# A nanobody against a DUF2815 domain-containing protein

The target, a DUF2815 domain-containing protein: MASNFASSKPVILKNIRLQWGDLFQAASGEINGKKTEPKFKAVGLFAPDSDAAAQAKAGLLEAATTLWGANAQNVLVNISANSKAVRNGNSKIDDSGAVRPEFKDMLFISCSNKQRPQIIAPKLLDGKYVTITEDGRGMVNGIDVTDRLGYVLKAPYRGCYVNLKVQFVAGKAFKASSGEMIPNQVYAKLEAVQFLRDGDPFGAGPTSAEGFGEEEVSQEAVDSASLF

The starting binder, a nanobody of 122 residues: QVQLVESGGGSVQPGGSLRLSCVVSGYTFSDLFMGWFRQVPGKGLEWVSGILPGNGDTYYADSVKGRFTISQDNAKNTVYLQMNSLKPEDTAMYYCAANIFSLLTLRITTYWGKGTQVTVSS

The site combined a target strand (V86 to N88), its neighbor L107, and surrounding helices and loops. The binder's CDR3 loop laid F101, L103, L104, L106 and I108 across a largely nonpolar surface, while its N99 hydrogen-bonded to target N88 and N90. Nearby, binder D31 paired with target K84, and binder F33 and Y59 met target I93.

Numbering is sequential along each chain and follows no antibody scheme. All structures were modeled, so every effect on binding is a prediction rather than a measurement.

## Round 1: D to Y at position 31, I to W at 51, L to Y at 106

These swaps ranked far worse than the starting design, which remained the incumbent. Binder D31 had formed a salt bridge with target K84, L106 had rested against target A53, K57 and L107, and I51 had lacked a steady partner. The variant could not be placed reliably, so the effects of lost charge and added bulk could not be separated.

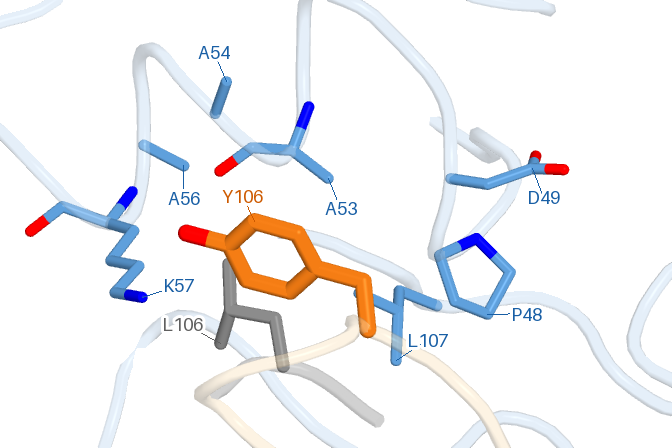
L to Y at position 106, overlaid on the earlier pose, with the old side chain gray, the new one orange and target residues including A53, K57 and L107 blue. Only one of the repeated predictions is pictured each time, with dashes for its possible hydrogen bonds; a bond that most other predictions lack is treated as absent in the text.

## Round 2: Y to H at position 59, A to Y at 98, N to W at 99

The calculation strongly disfavored this set, and no dependable pose emerged. Binder Y59 had touched target I93, while A98 had made no steady contact. Tryptophan cannot reproduce the compact donor and acceptor pair with which N99 engaged target N88 and N90, a plausible but unisolated cause.

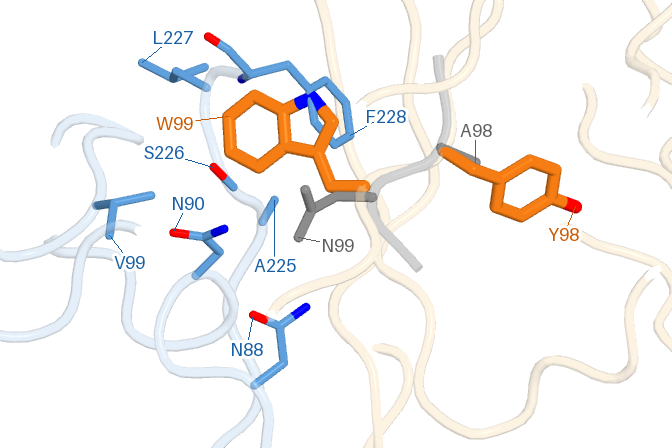
N to W at position 99 and A to Y at 98, overlaid on the earlier pose near target N88, N90 and F228.

## Round 3: N to D at position 99, L to P at 103

The pair ranked far worse, leaving the binder's placement uncertain. Aspartate kept the shape of N99 but offered target N88 and N90 a charge in place of a hydrogen-bond donor. Proline constrained the loop and removed the leucine that had lain against target L60, L76 and K84. Either swap could have been responsible.

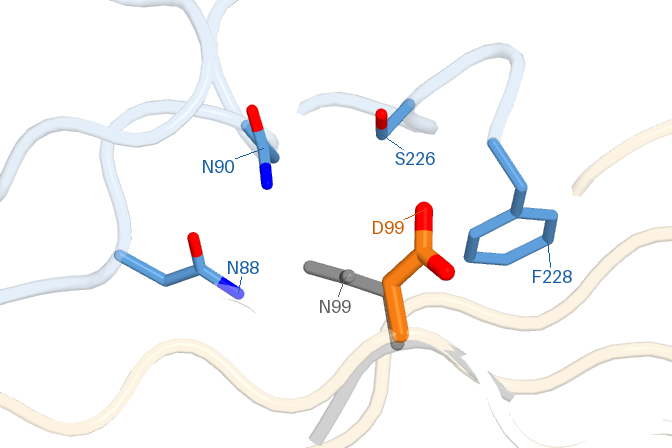
N to D at position 99, overlaid on the earlier pose beside target N88 and N90.

## Round 4: F to L at position 33, L to I at 52

This variant ranked better, and both swaps passed into the new incumbent. In CDR1, F33 had leaned on target I93, whereas L33 met target N90, S91 and the terminal residues L227 and F228. In CDR2, I52 only grazed target S91, which leucine had contacted more fully. The smaller side chain at 33 may have made room for the target's tail, although neither swap was tested alone.

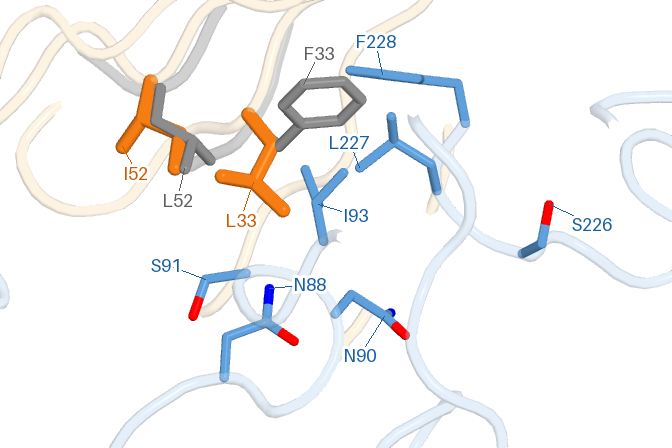
F to L at position 33 and L to I at 52, with target N90, S91, I93, L227 and F228.

## Round 5: L to Y at position 33, T to Q at 110

The ranking was essentially unchanged, and the incumbent stayed. Binder Y33 returned to target I93, and I52 regained target S91. Meanwhile, target F228 lost its contacts with binder position 110, F37, A97 and W112. The gains may have offset the losses, or the tail may have contributed little.

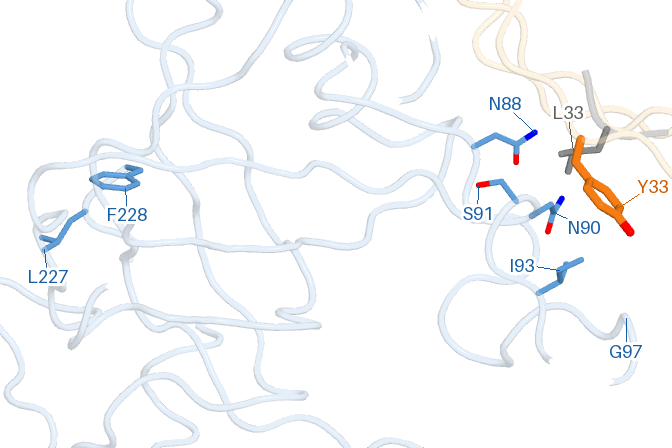
L to Y at position 33, with target N90, S91, I93 and F228.

## Round 6: D to E at position 31

Glutamate ranked about level with aspartate and was not kept. The salt bridge to target K84 survived, and binder L106 added a contact with target V86. This charge pair apparently tolerated an extra methylene without profiting from it.

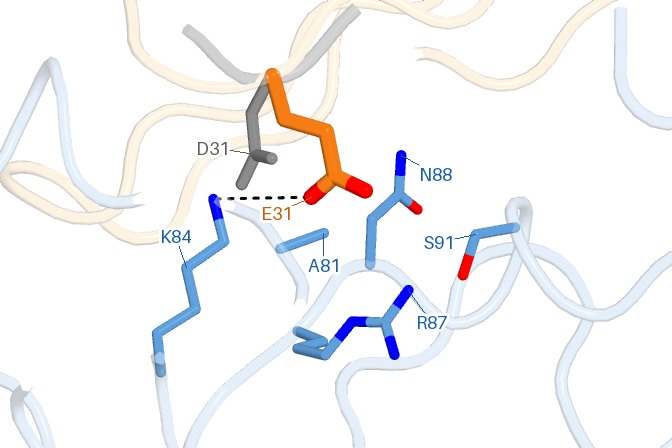
D to E at position 31, with target A81, K84 and R87.

## Round 7: S to P at position 30, A to P at 98, N to D at 99

These swaps were heavily disfavored, and the model settled on no trustworthy arrangement. Binder S30 had hydrogen-bonded to the backbone of target V77 and touched N78, while binder A98 had brushed target F228. The prolines removed that hydroxyl and may have distorted two loops. The amide that engaged target N88 and N90 was also gone again.

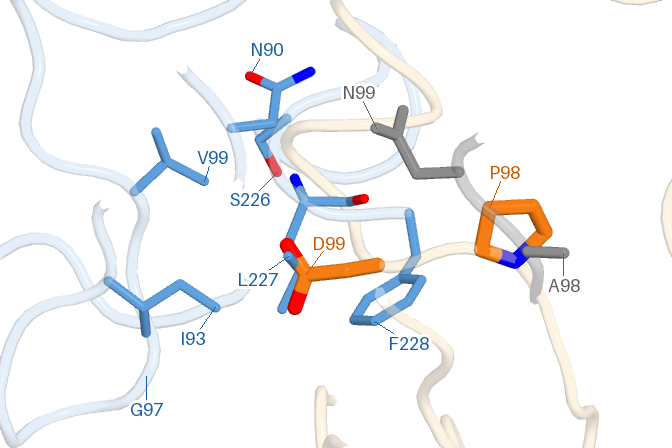
N to D at position 99 and A to P at 98, overlaid on the earlier pose near target N90 and F228.

## Round 8: L to F at position 106

The calculation favored this swap, and it joined the incumbent. Leucine had reached target A53, K57 and L107. Phenylalanine kept those partners and added A56, L60 and V86, suggesting that the ring better filled a nonpolar hollow between helix and strand.

The pose also shifted. Binder T28 gained a hydrogen bond to target N78, while binder L103 left target L60 and binder W112 left target F228.

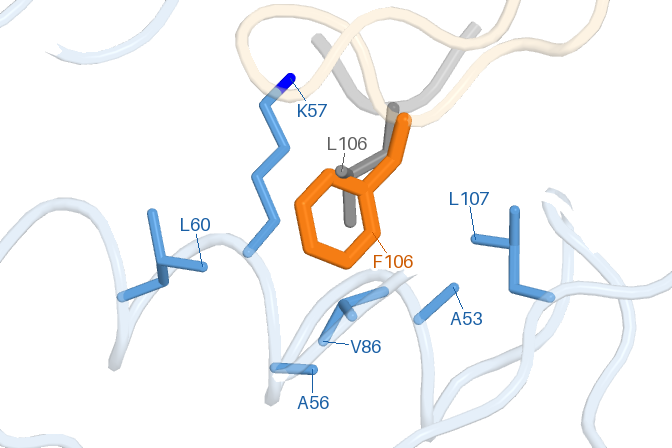
L to F at position 106, among target A53, A56, K57, L60, V86 and L107.

## Round 9: L to N at position 33

Asparagine ranked far worse. In the incumbent's shifted pose, L33 lay against target I93, and N33 exchanged that contact for a hydrogen bond to the backbone of target N90. Because the side chains are similar in size, polarity was the likely problem: the new bond probably did not repay the cost of taking an amide out of water and losing nonpolar contact.

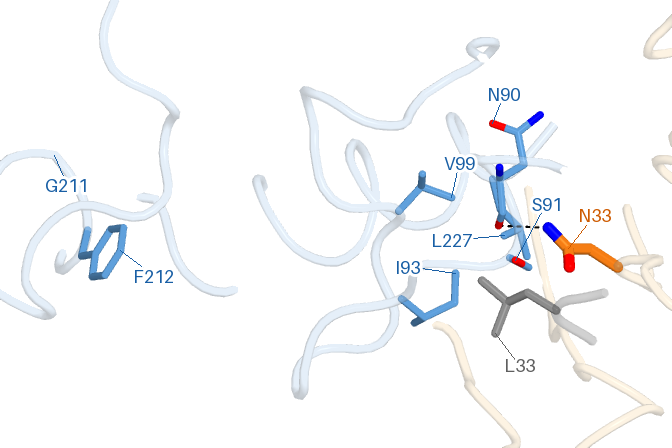
L to N at position 33, with target N90, S91 and I93.

## Round 10: F to Y at position 101

The added hydroxyl was disfavored by the calculation. Binder F101 had covered target V86, R87, N88 and L107. Tyrosine retained the last three but met V86 through a backbone hydrogen bond. Binder W47 and L103 gained contacts with target G97 and L60, while binder T28 lost its bond to target N78 and binder D31 fitted less closely against target K84. Accommodating the hydroxyl seemingly cost more than it returned.

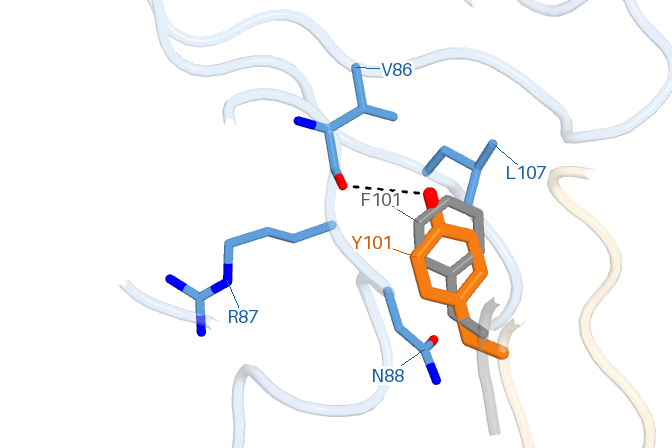
F to Y at position 101, with target V86, R87, N88 and L107.

## Round 11: L to D at position 33, G to K at 35, Y to F at 59

The combination ranked worse than the incumbent. In a shifted pose, binder D33 lost target I93 and only skimmed N90 and S91, while binder K35 scarcely reached target I93 and V99. Binder F59 held target I93 but lost G97, and binder D31 loosened against target K84. New charges without strong partners may have hurt, though no swap was isolated.

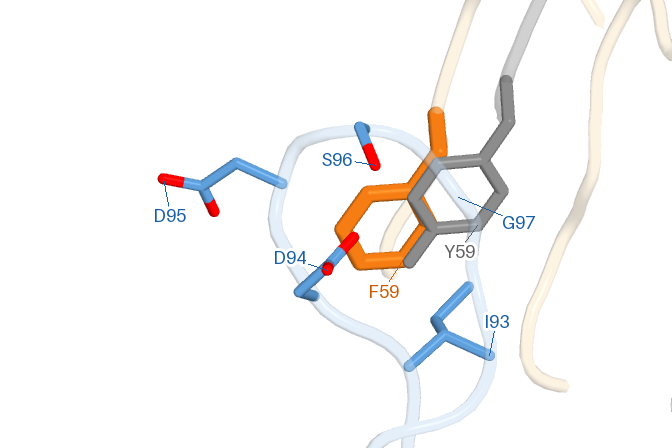
Y to F at position 59, beside the target loop from I93 to G97.

## Round 12: D to E at position 31, T to P at 105

Together these ranked far worse. Binder D31 had formed salt bridges with target K84 and R87. E31 kept only the latter, touching target A81 and bonding to the backbone of N88. Binder position 105 made only glancing contact with target K57 before and after. Elsewhere, binder T28 and L104 lost target N78 and L76, although binder W47 gained target G97.

Glutamate had been neutral in round 6, which cast suspicion on the proline in CDR3, but that comparison predated the shift in pose.

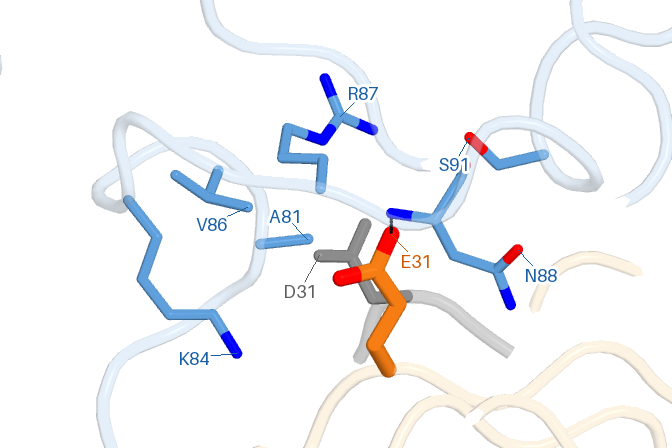
D to E at position 31, with target A81, K84, R87 and N88.

## Round 13: F to D at position 106

The calculation strongly disfavored aspartate and found no reliable pose. The ring had occupied the hollow lined by target A53, A56, K57, L60, V86 and L107. A short carboxylate would presumably leave that space unfilled and be costly to bury, even with a lysine nearby.

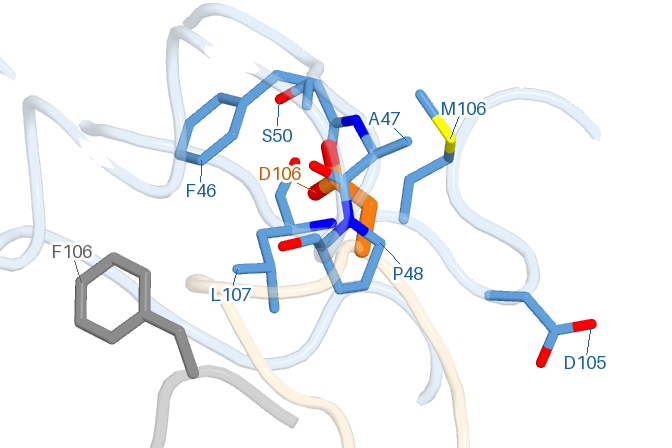
F to D at position 106, overlaid on the earlier pose near target P48, D105 and L107.

## Round 14: Y to P at position 59, N to R at 99, F to W at 106

This set ranked far worse, with no convincing placement of the binder. It altered three patches at once: Y59 against target I93 and G97, N99 against target N88 and N90, and F106 in the hollow. Arginine or tryptophan may have been too large, but whether the hollow could accept tryptophan alone remained unknown.

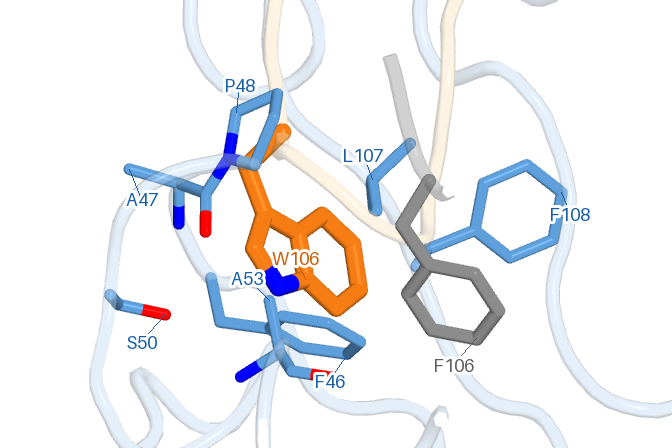
F to W at position 106, overlaid on the earlier pose near target P48, A53 and L107.

## Round 15: D to L at position 31, I to V at 52, I to S at 100

These swaps were favored by the calculation, and all three entered the incumbent. As the pose shifted, position 31 gave up its salt bridges with target K84 and R87, and leucine settled against target N78 and S80. Binder V52 eased away from target I93, S100 stayed as marginal to target N88 as isoleucine had been, and binder W47 gained target G97.

Exposed salt bridges compete with water, which may explain why these were dispensable. The gain could not be assigned to any one swap.

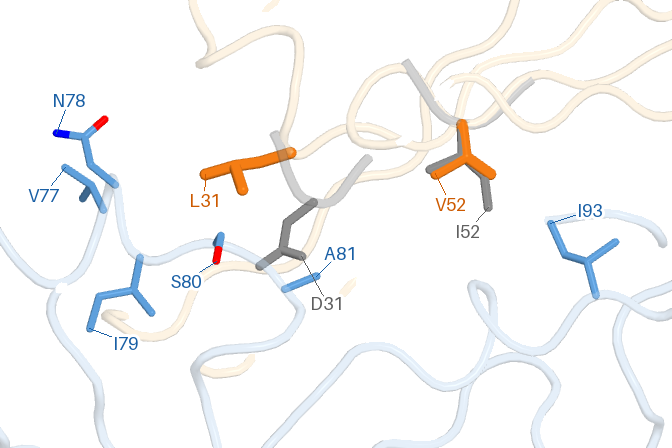
D to L at position 31 and I to V at 52, with the old binder overlaid on the new pose near target N78, S80 and I93.

## Round 16: Y to G at position 59

Glycine ranked worse, and the incumbent stood. The CDR2 tyrosine had rested on target I93 and G97, which glycine hardly reached. Removing the ring probably left this loop uncovered, and added backbone flexibility may have contributed.

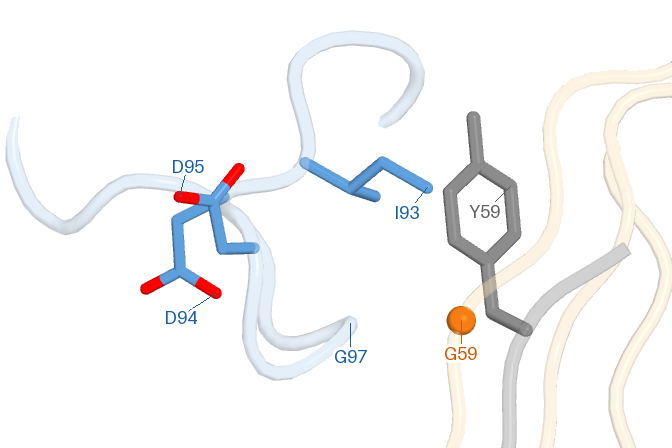
Y to G at position 59, with target I93, D94, D95 and G97.

## The resulting design

The best design came from round 15 and ranked far better than the start, with a confidently predicted interface. It carried L31, L33, V52, S100 and F106 as its changes.

Its sequence: QVQLVESGGGSVQPGGSLRLSCVVSGYTFSLLLMGWFRQVPGKGLEWVSGIVPGNGDTYYADSVKGRFTISQDNAKNTVYLQMNSLKPEDTAMYYCAANSFSLLTFRITTYWGKGTQVTVSS

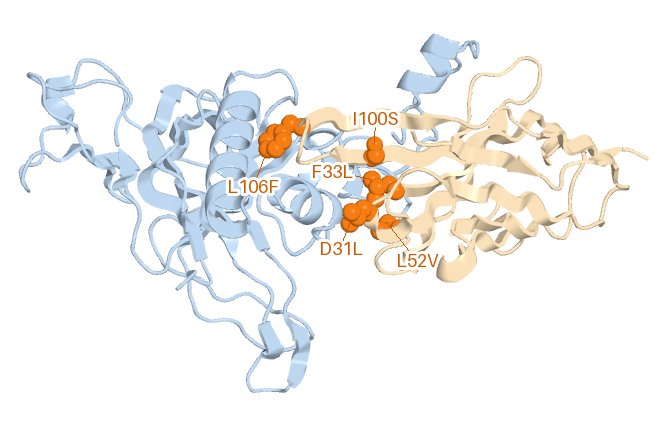
The whole final complex, with the target pale blue, the binder pale orange and side chains that differ from the start as orange spheres.

## What this target wants from a binder

The predictions favored a nonpolar CDR3 face. Phenylalanine at 106, between the target's helix and strand, was the only improvement traced to a single swap, and phenylalanine was preferred to tyrosine at 101. Binder L103, L104 and I108 completed that face, though none was varied alone. Binder N99 supplied hydrogen bonds to target N88 and N90, and every variant replacing it ranked far worse, always with other swaps present.

Outside CDR3, the calculation favored a hydrophobic side chain at 33, with leucine retained and tyrosine apparently tolerated, and tyrosine over glycine at 59. Position 31 needed no charge in the best combination.

The predictions argued against aspartate at 106, small polar residues at 33 and, less certainly, new loop prolines, which were never tested singly. At both 33 and 101, exchanging nonpolar contact for a new hydrogen bond lowered the ranking.